Mutating a minibinder against Rpo4

The target is DNA-directed RNA polymerase subunit Rpo4 from Thermococci.

Target sequence: MIGRKKLEEHYITIAEAKELLERRHAEGLAENPEEPMFYEARVSLEHAERFAKLKPEQARELKEKLMGLFDWINERIAAKLVDILPEDYLDIRVIFAKEEYMPTPEEAEEIIKVS

Starting binder sequence: DESERKFYSRNLEVADDIINLAEEFAKEVPEDFKSLLKSSPFKKAFEKARGKIEKAMRNPEEADEDERERVENLIDNLEFEFIEVRRAARRRRQ

A model of the two together, with the target as the first chain:
């Protein structure tokens, strides 16, 4: 469930996914109050409720700020950073383990400071 | 094909790198944290990711694009679980 972070052509955070699912639920209630949301969507919303750390507008703002911080932070990486909110360099090393570029300690400090 | 083999091999390397980091962390923490890592969601996430990748590499003709996505998701979850278990261990010591 967590790994399903790409919607259409964009990488989104868990907080943003929560917002979309909540909006879908509200629209469903307006159209069909007895069954506003299909099972798979309800399971996804429950998961997002557990793991979202920021409000969706905060997550969106932070994602954009991170993408502007360094050119090697793309939307996918920024979304991971928002979902995790790294606290130290080891968190950064883990987040970037599968990436081609590994931040220096100084660059990691900038990421942690923004977060 | 060759592209798929490279994909799975790279993700296997990432999973091994994460376990090496966990082992380095375990050397510097109390014995009870080592026990927590062995029985935690992190260990389950690692076993699941590694098992899925190794199976795909043995039977590449059975791998498909959904399998690649599942592997990527398993690695993301492994990263998440490592960070969370490490945070839980630090909070428990407070």
């Amino acid at each position: 469930m967590i790994g399903r972070k790409k919607l259409e052509e964009h990488y989104i955070t868990i907080a943003e996914a929560k917002e979309l699912l909540e909006r879908r639920h509200a629209e469903g209630l307006a159209e069909n109050p007895e069954e506003p949301m299909f099972y798979e969507a309800r399971v996804s919303l429950e998961h997002a409720e557990r793991f979202a750390k920021l409000k969706p507008e905060q997550a969106r703002e932070l994602k954009e700020k991170l993408m502007g911080l360094f050119d090697w932070i793309n939307e996918r990486i920024a979304a991971k950073l928002v979902d995790i909110l790294p606290e130290d360099y080891l968190d950064i090393r883990v987040i970037f383990a599968k990436e081609e570029y590994m931040p220096t300690p100084e660059e990691a400090e900038e990421i942690i400071k923004v977060s | 094909d060759e592209s798929e083999r490279k994909f799975y091999s790279r993700n296997l390397e990432v999973a091994d790198d994460i376990i090496n980091l966990a082992e380095e962390f375990a050397k510097e923490v109390p014995e009870d944290f080592k026990s927590l890592l062995k029985s935690s969601p992190f260990k389950k996430a690692f076993e699941k990711a590694r098992g899925k990748i190794e199976k795909a590499m043995r039977n590449p003709e059975e791998a498909d694009e959904d399998e690649r996505e599942r592997v990527e998701n398993l690695i993301d979850n492994l990263e998440f679980e490592f960070i969370e278990v490490r945070r839980a261990a630090r909070r428990r010591r407070q």

Every structure and binding outcome here is a prediction from a modeled interface, not a measurement.

The first candidate combines R10M in the binder's helix 1 with R86F in helix 4. Arg10 only grazes the target, while Arg86 forms salt bridges with target Asp88 and Asp91 and rests against Leu90. With these mutations, predicted binding comes out far weaker than for the starting design. The model finds no reliable placement for the binder, plausibly because phenylalanine cannot pair with the aspartates.

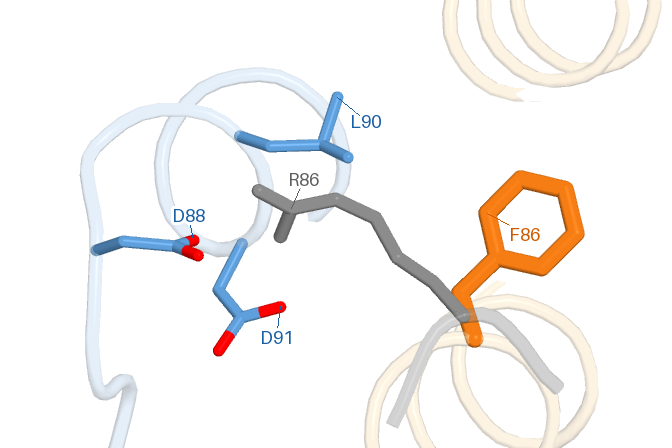
R86F beside target Asp88, Leu90 and Asp91, with the old side chain gray, the new one orange and target residues blue. These views use one predicted model apiece and draw its polar contacts as dashes; the text follows the consensus of the predictions, so the two can differ.

Next come V14I in helix 1 and E72Y in helix 4. Val14 lies against target Ala97 and Lys98, and Glu72 brushes Lys98. For this variant, predicted affinity holds about steady. Ile14 keeps valine's partners and Tyr72 leans on Lys98, but the extra bulk seems to add little, and neither mutation is kept.

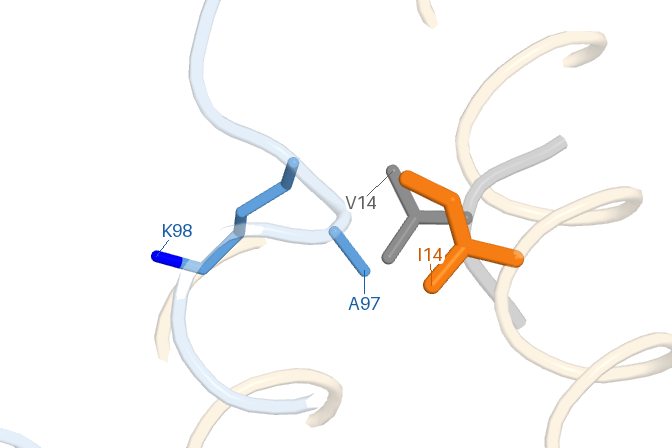
V14I near target Ala97 and Lys98.

D76Q and R86Y alter two charged sites on helix 4: Asp76, which pairs with target Lys80 and Lys98, and Arg86, partner of the aspartates. Relative to the starting design, they make a far poorer predicted binder, with no dependable docking. Both replacements are neutral, so lost salt bridges are the likely cause.

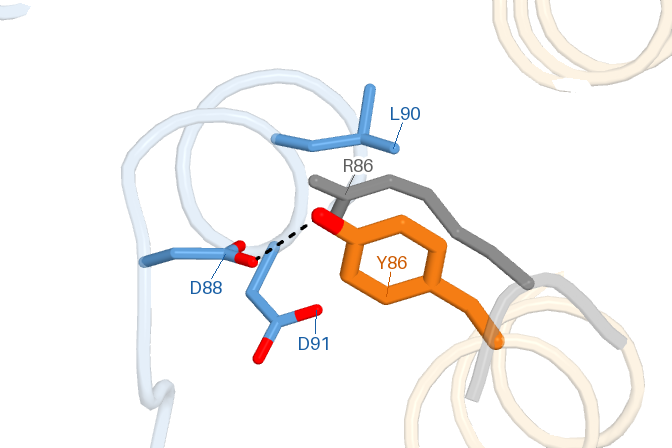
R86Y near target Asp88, Leu90 and Asp91.

F80N and F82L replace two aromatic rings on helix 4. Phe80 contacts target Ile2 and Phe51, and Phe82 contacts Val94. Judged against the starting design, the pair confers little change in predicted binding and is not kept. Asn80 hardly reaches the target, Leu82 still covers Val94, and binder Glu24 gains a salt bridge to target Arg93. Neither ring appears essential.

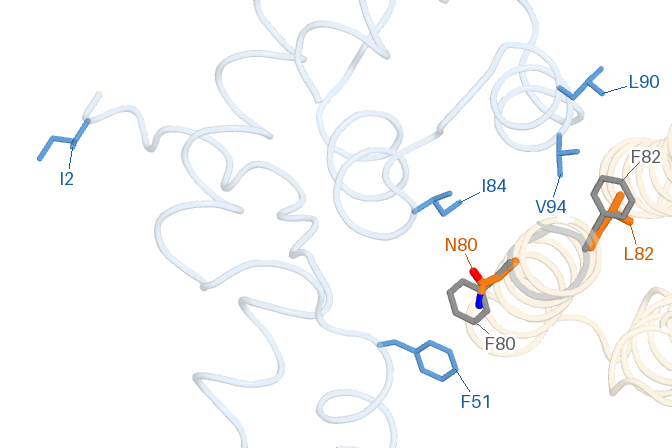
F80N and F82L among target Ile2, Phe51, Ile84, Leu90 and Val94.

I75L and E79R also fall on helix 4, where Ile75 rests on target Lys98 and Glu79 pairs with Lys80 while touching Val94. When introduced, they greatly impair predicted binding. Leu75 loses contact, binder Asp76 loses its bridge to target Lys98, and Arg79 puts a positive charge beside Lys80, probably turning attraction into repulsion.

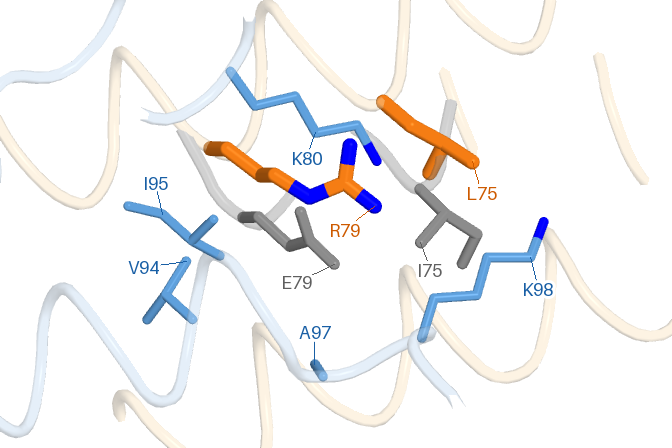
E79R and I75L near target Lys80, Val94 and Lys98.

F82D changes the ring over target Val94, and R90Q changes a helix 4 arginine paired with target Asp88. The prediction flags a possible large affinity loss, and no convincing complex forms. A carboxylate suits a hydrophobic surface poorly and glutamine cannot form the salt bridge, so either could be responsible.

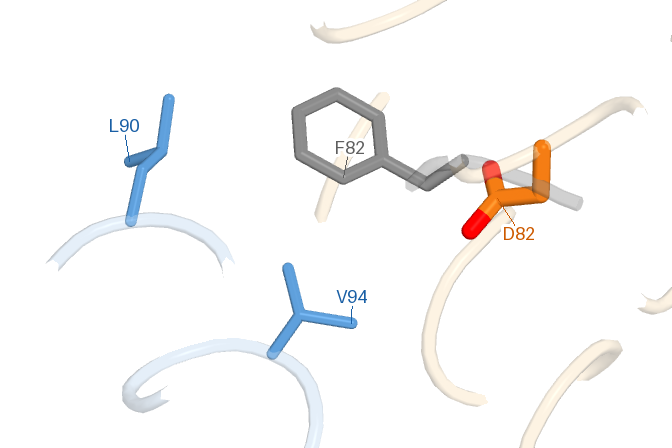
F82D near target Leu90 and Val94.

Another candidate joins E79R, F82L and R86A, at positions facing target Lys80, Val94 and the Asp88/Asp91 pair, respectively. Predicted binding comes out far weaker than for the starting design. The binder shifts, Ala86 makes no lasting contact, and Arg79 sits near Lys80, though it hydrogen bonds to the Val94 backbone. Leu82 was tolerated earlier, which points to the charge changes.

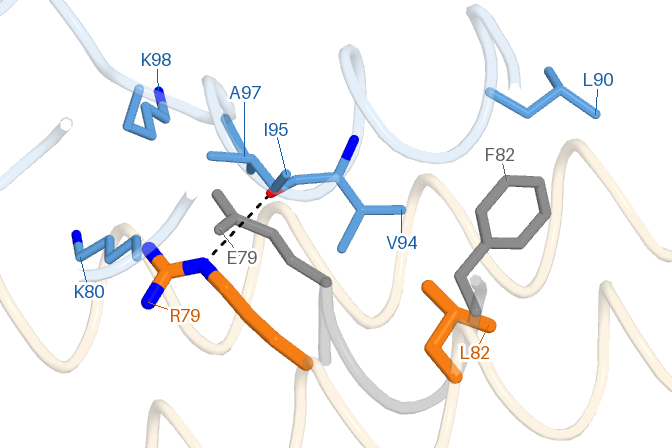
E79R and F82L near target Lys80, Leu90, Val94 and Lys98.

N73Q, I75L and E84D are conservative mutations along helix 4. Asn73 skims target Gly3 and Arg4, Ile75 meets Lys98, and Glu84 pairs with Lys53. For this variant, predicted affinity declines. None of the new side chains holds a contact, suggesting that length and branching matter even when the chemistry is similar.

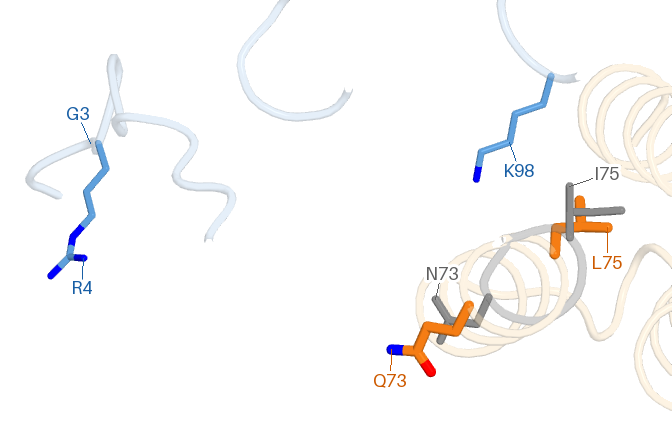
N73Q and I75L near target Gly3, Arg4 and Lys98.

M57L changes a helix 3 residue with no regular target contact, and F80L changes the ring against target Ile2 and Phe51. Relative to the starting design, they make a better predicted binder, which becomes the best design so far. Leu80 nestles against target Phe51, Asp83 and Ile84. Binder Asn77 gains a hydrogen bond to target His47, and binder Glu81 gains a salt bridge to Arg50 and contact with Phe51, although binder Glu84 loses Lys53. Leucine may let the helix seat better, but its effect is not separated from that of M57L.

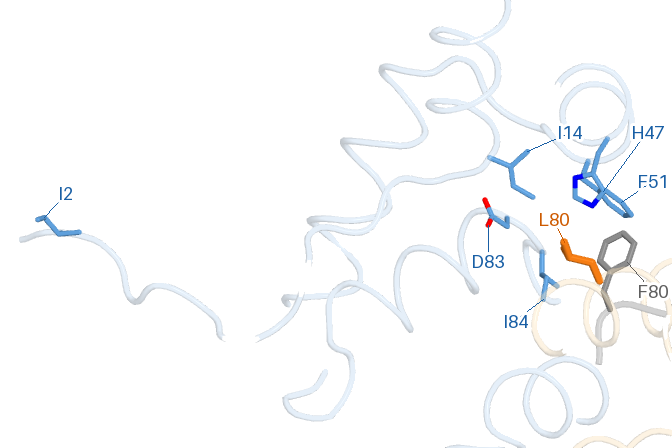
F80L among target Ile2, His47, Phe51, Asp83 and Ile84.

On that background come D17E, F25L and E79Q. Asp17 and Phe25 in helix 1 have no stable target contact, while Glu79 meets target Lys80 and Val94. Judged against the best design so far, the trio confers improved predicted binding and is carried forward. The longer Glu17 reaches target Arg93 for a salt bridge, and Leu25 stays off the interface. Gln79 hydrogen bonds to both Lys80 and the Val94 backbone, probably because its amide can donate as well as accept.

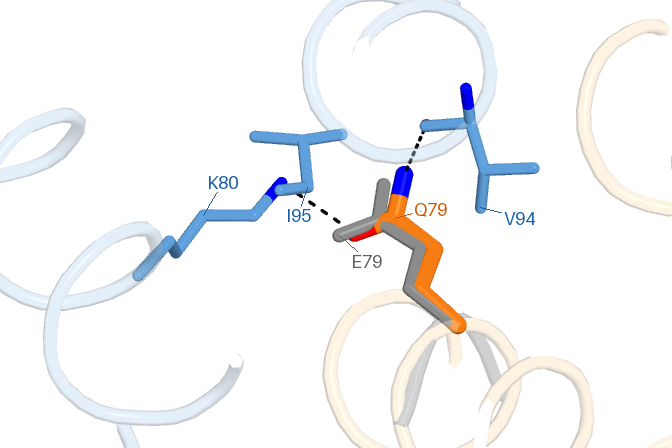
E79Q near target Lys80, Val94 and Ile95.

The next candidate carries R10N, P41Y and R86H. Arg10 lightly touches target Lys98 and Glu100, Pro41 in helix 3 grazes Arg50, and Arg86 bridges the aspartates. When introduced, these mutations impair predicted binding. Asn10 loses contact, Tyr41 lies against Arg50, and His86 retains only Leu90. Shorter and mostly neutral, histidine is probably a poor stand-in for arginine.

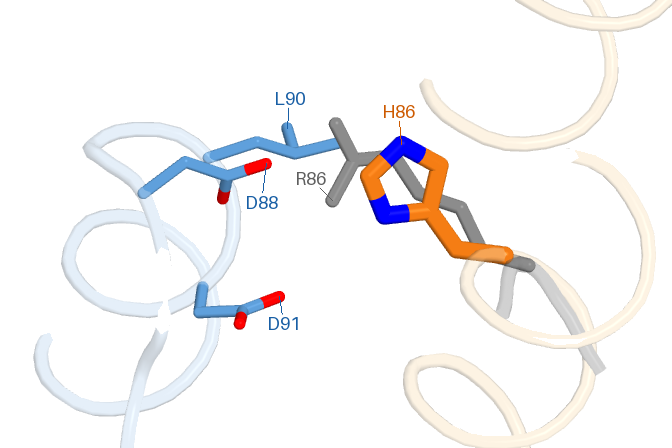
R86H near target Asp88, Leu90 and Asp91.

I18Y, D76Y and E84F introduce aromatic rings. Ile18 in helix 1 just reaches target Val94, Asp76 pairs with Lys80 and Lys98, and Glu84 rests on Phe51. The prediction flags a possible large affinity loss. Tyr18 hydrogen bonds to the Val94 backbone, Tyr76 to target Asp83, and Phe84 keeps Phe51. These contacts apparently cannot replace the lost lysine salt bridges and the hydrogen bond from binder Gln79 to Lys80.

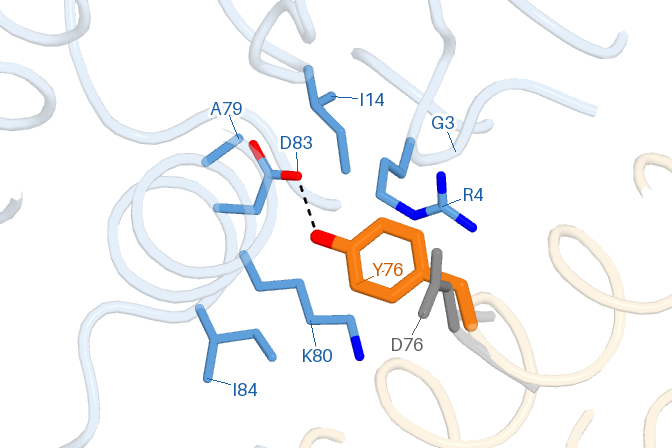
D76Y near target Arg4, Lys80 and Asp83.

L80V, I83W and R87H sit mid-interface on helix 4. Leu80 meets target Phe51, Asp83 and Ile84, and Ile83 fits against Ile84, Asp91 and Val94. Arg87 pairs with target Glu87 and Asp91 and hydrogen bonds to the backbone of Ile84 and Leu85. With these mutations, predicted binding comes out far weaker than for the best design so far. No trustworthy arrangement emerges; tryptophan may crowd the site, and histidine probably cannot sustain arginine's network.

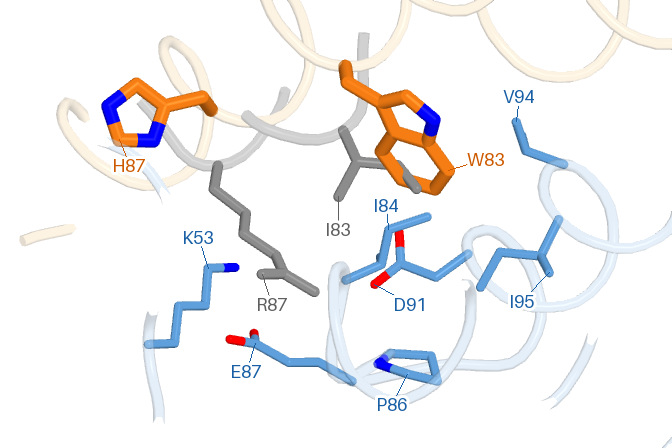
I83W and R87H near target Ile84, Glu87, Asp91 and Val94.

E17D shortens the partner of target Arg93, and I75V trims the side chain on target Lys98. For this variant, predicted affinity is about unchanged, and it is not adopted. Asp17 loses the salt bridge and Val75 only brushes Lys98. The Arg93 bridge thus seems dispensable, hinting that the earlier gain owed more to E79Q or F25L.

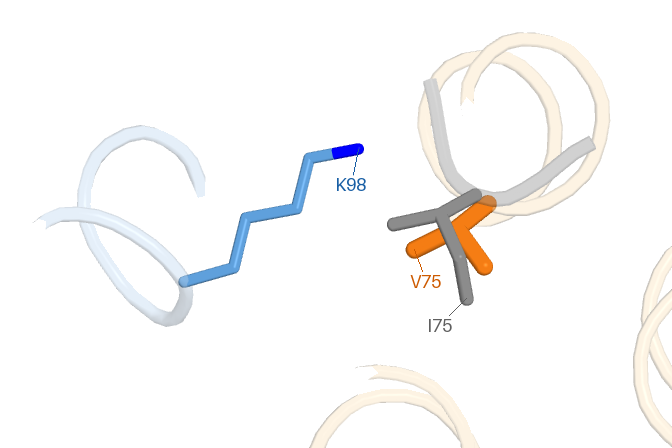
I75V near target Lys98.

P41S, E81Y and F82W follow. Pro41 skims target Arg50, Glu81 pairs with Arg50 and touches Phe51, and Phe82 covers Val94. Relative to the best design so far, they make a much poorer predicted binder. Ser41 makes no contact and Tyr81 scarcely reaches Arg50, while Trp82 spreads onto target Leu90 as binder Leu21 leaves it. The missing salt bridge is a likely contributor.

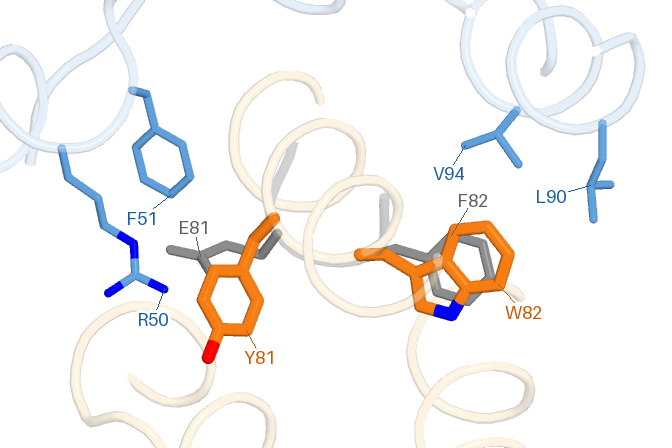
F82W and E81Y near target Arg50, Phe51, Leu90 and Val94.

E81R and R86H change the partners of target Arg50 and of Asp88 and Asp91. Judged against the best design so far, they confer greatly diminished predicted binding. Arg81 faces Arg50 with the same charge, and His86 offers the aspartates only hydrogen bonds. Charge matching probably suffers at both sites.

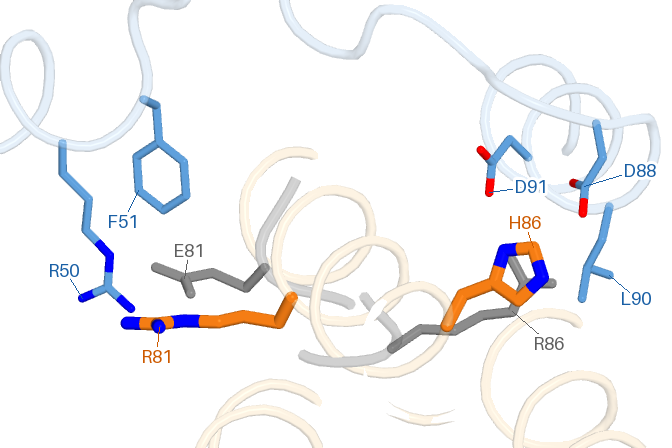
R86H and E81R near target Arg50, Phe51, Asp88 and Asp91.

P41G and E81A shrink the residue grazing target Arg50 and the one paired with it. When introduced, they severely impair predicted binding. Neither new residue holds a contact, and binder Asn77 loses target His47. This supports a role for the Glu81 charge, though glycine could also loosen helix 3.

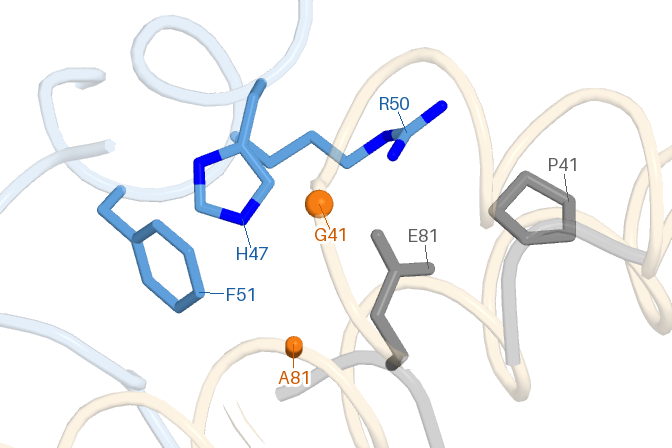
E81A and P41G near target His47, Arg50 and Phe51.

L80I rebranches the side chain against target Phe51, Asp83 and Ile84, and F82K replaces the ring on Val94. The prediction flags a possible large affinity loss. Both residues keep their partners, so their own contacts do not explain it. However, binder Asn77 and Glu81 lose their bonds to target His47 and Arg50, suggesting that the helix sits differently.

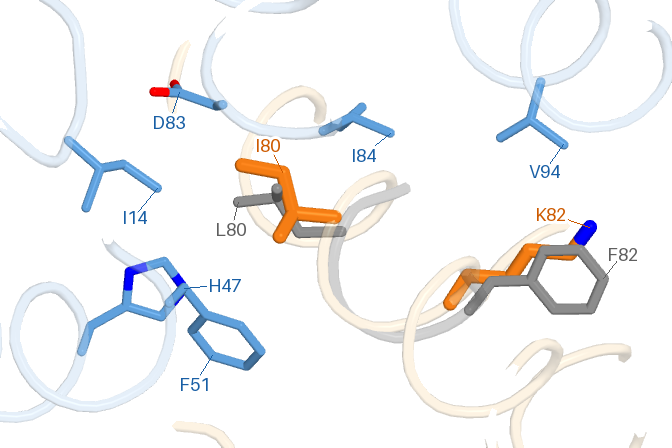
L80I and F82K near target His47, Phe51, Asp83, Ile84 and Val94.

N77V, F82L and R90K change residues that hydrogen bond to target His47, cover Val94 and pair with Asp88, respectively. Predicted binding comes out weaker than for the best design so far. Leu82 keeps Val94 and Lys90 pairs with target Glu87 and Asp88, but Val77 cannot hydrogen bond to His47, which may account for the decline.

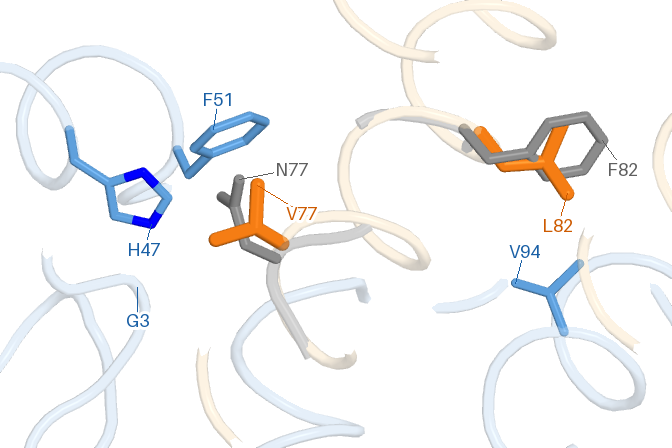
N77V and F82L near target His47, Phe51 and Val94.

The best design overall carries D17E, F25L, M57L, E79Q and F80L. It has a confidently modeled interface and is predicted to bind far better than the start.

Final binder sequence: DESERKFYSRNLEVADEIINLAEELAKEVPEDFKSLLKSSPFKKAFEKARGKIEKALRNPEEADEDERERVENLIDNLQLEFIEVRRAARRRRQ

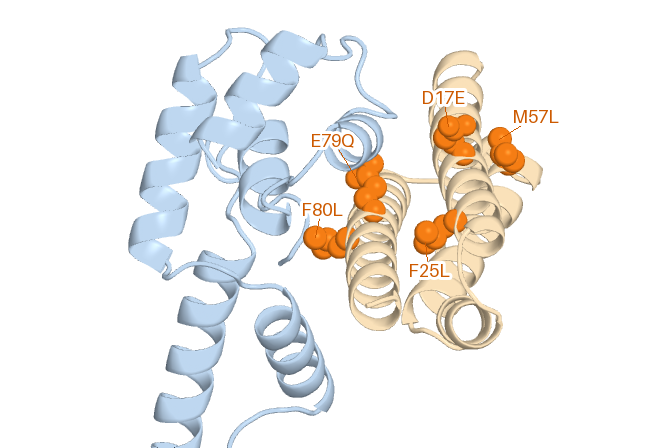
The final complex, with the target pale blue, the binder pale orange and side chains that differ from the start as orange spheres.

Because mutations came in groups, the role of each position is an inference. The predictions favor an interface carried by the binder's helix 4, with charges matched to the target: Arg86, Arg87 and Arg90 facing the acidic patch of Glu87, Asp88 and Asp91, Asp76 facing Lys80 and Lys98, and Glu81 facing Arg50. They also favor amides at binder positions 77 and 79, hydrogen bonding to target His47 and to Lys80 and the Val94 backbone.

For packing, they favor Leu80 against target Phe51 and Ile84, Ile83 against Ile84 and Val94, and phenylalanine or leucine at 82 over Val94. They disfavor positive charge at binder positions 79 and 81, any charge at 82, beta-branched residues at 80, tryptophan at 82 or 83, and trading the salt bridges of Asp76, Glu81 or Arg86 for aromatic bulk.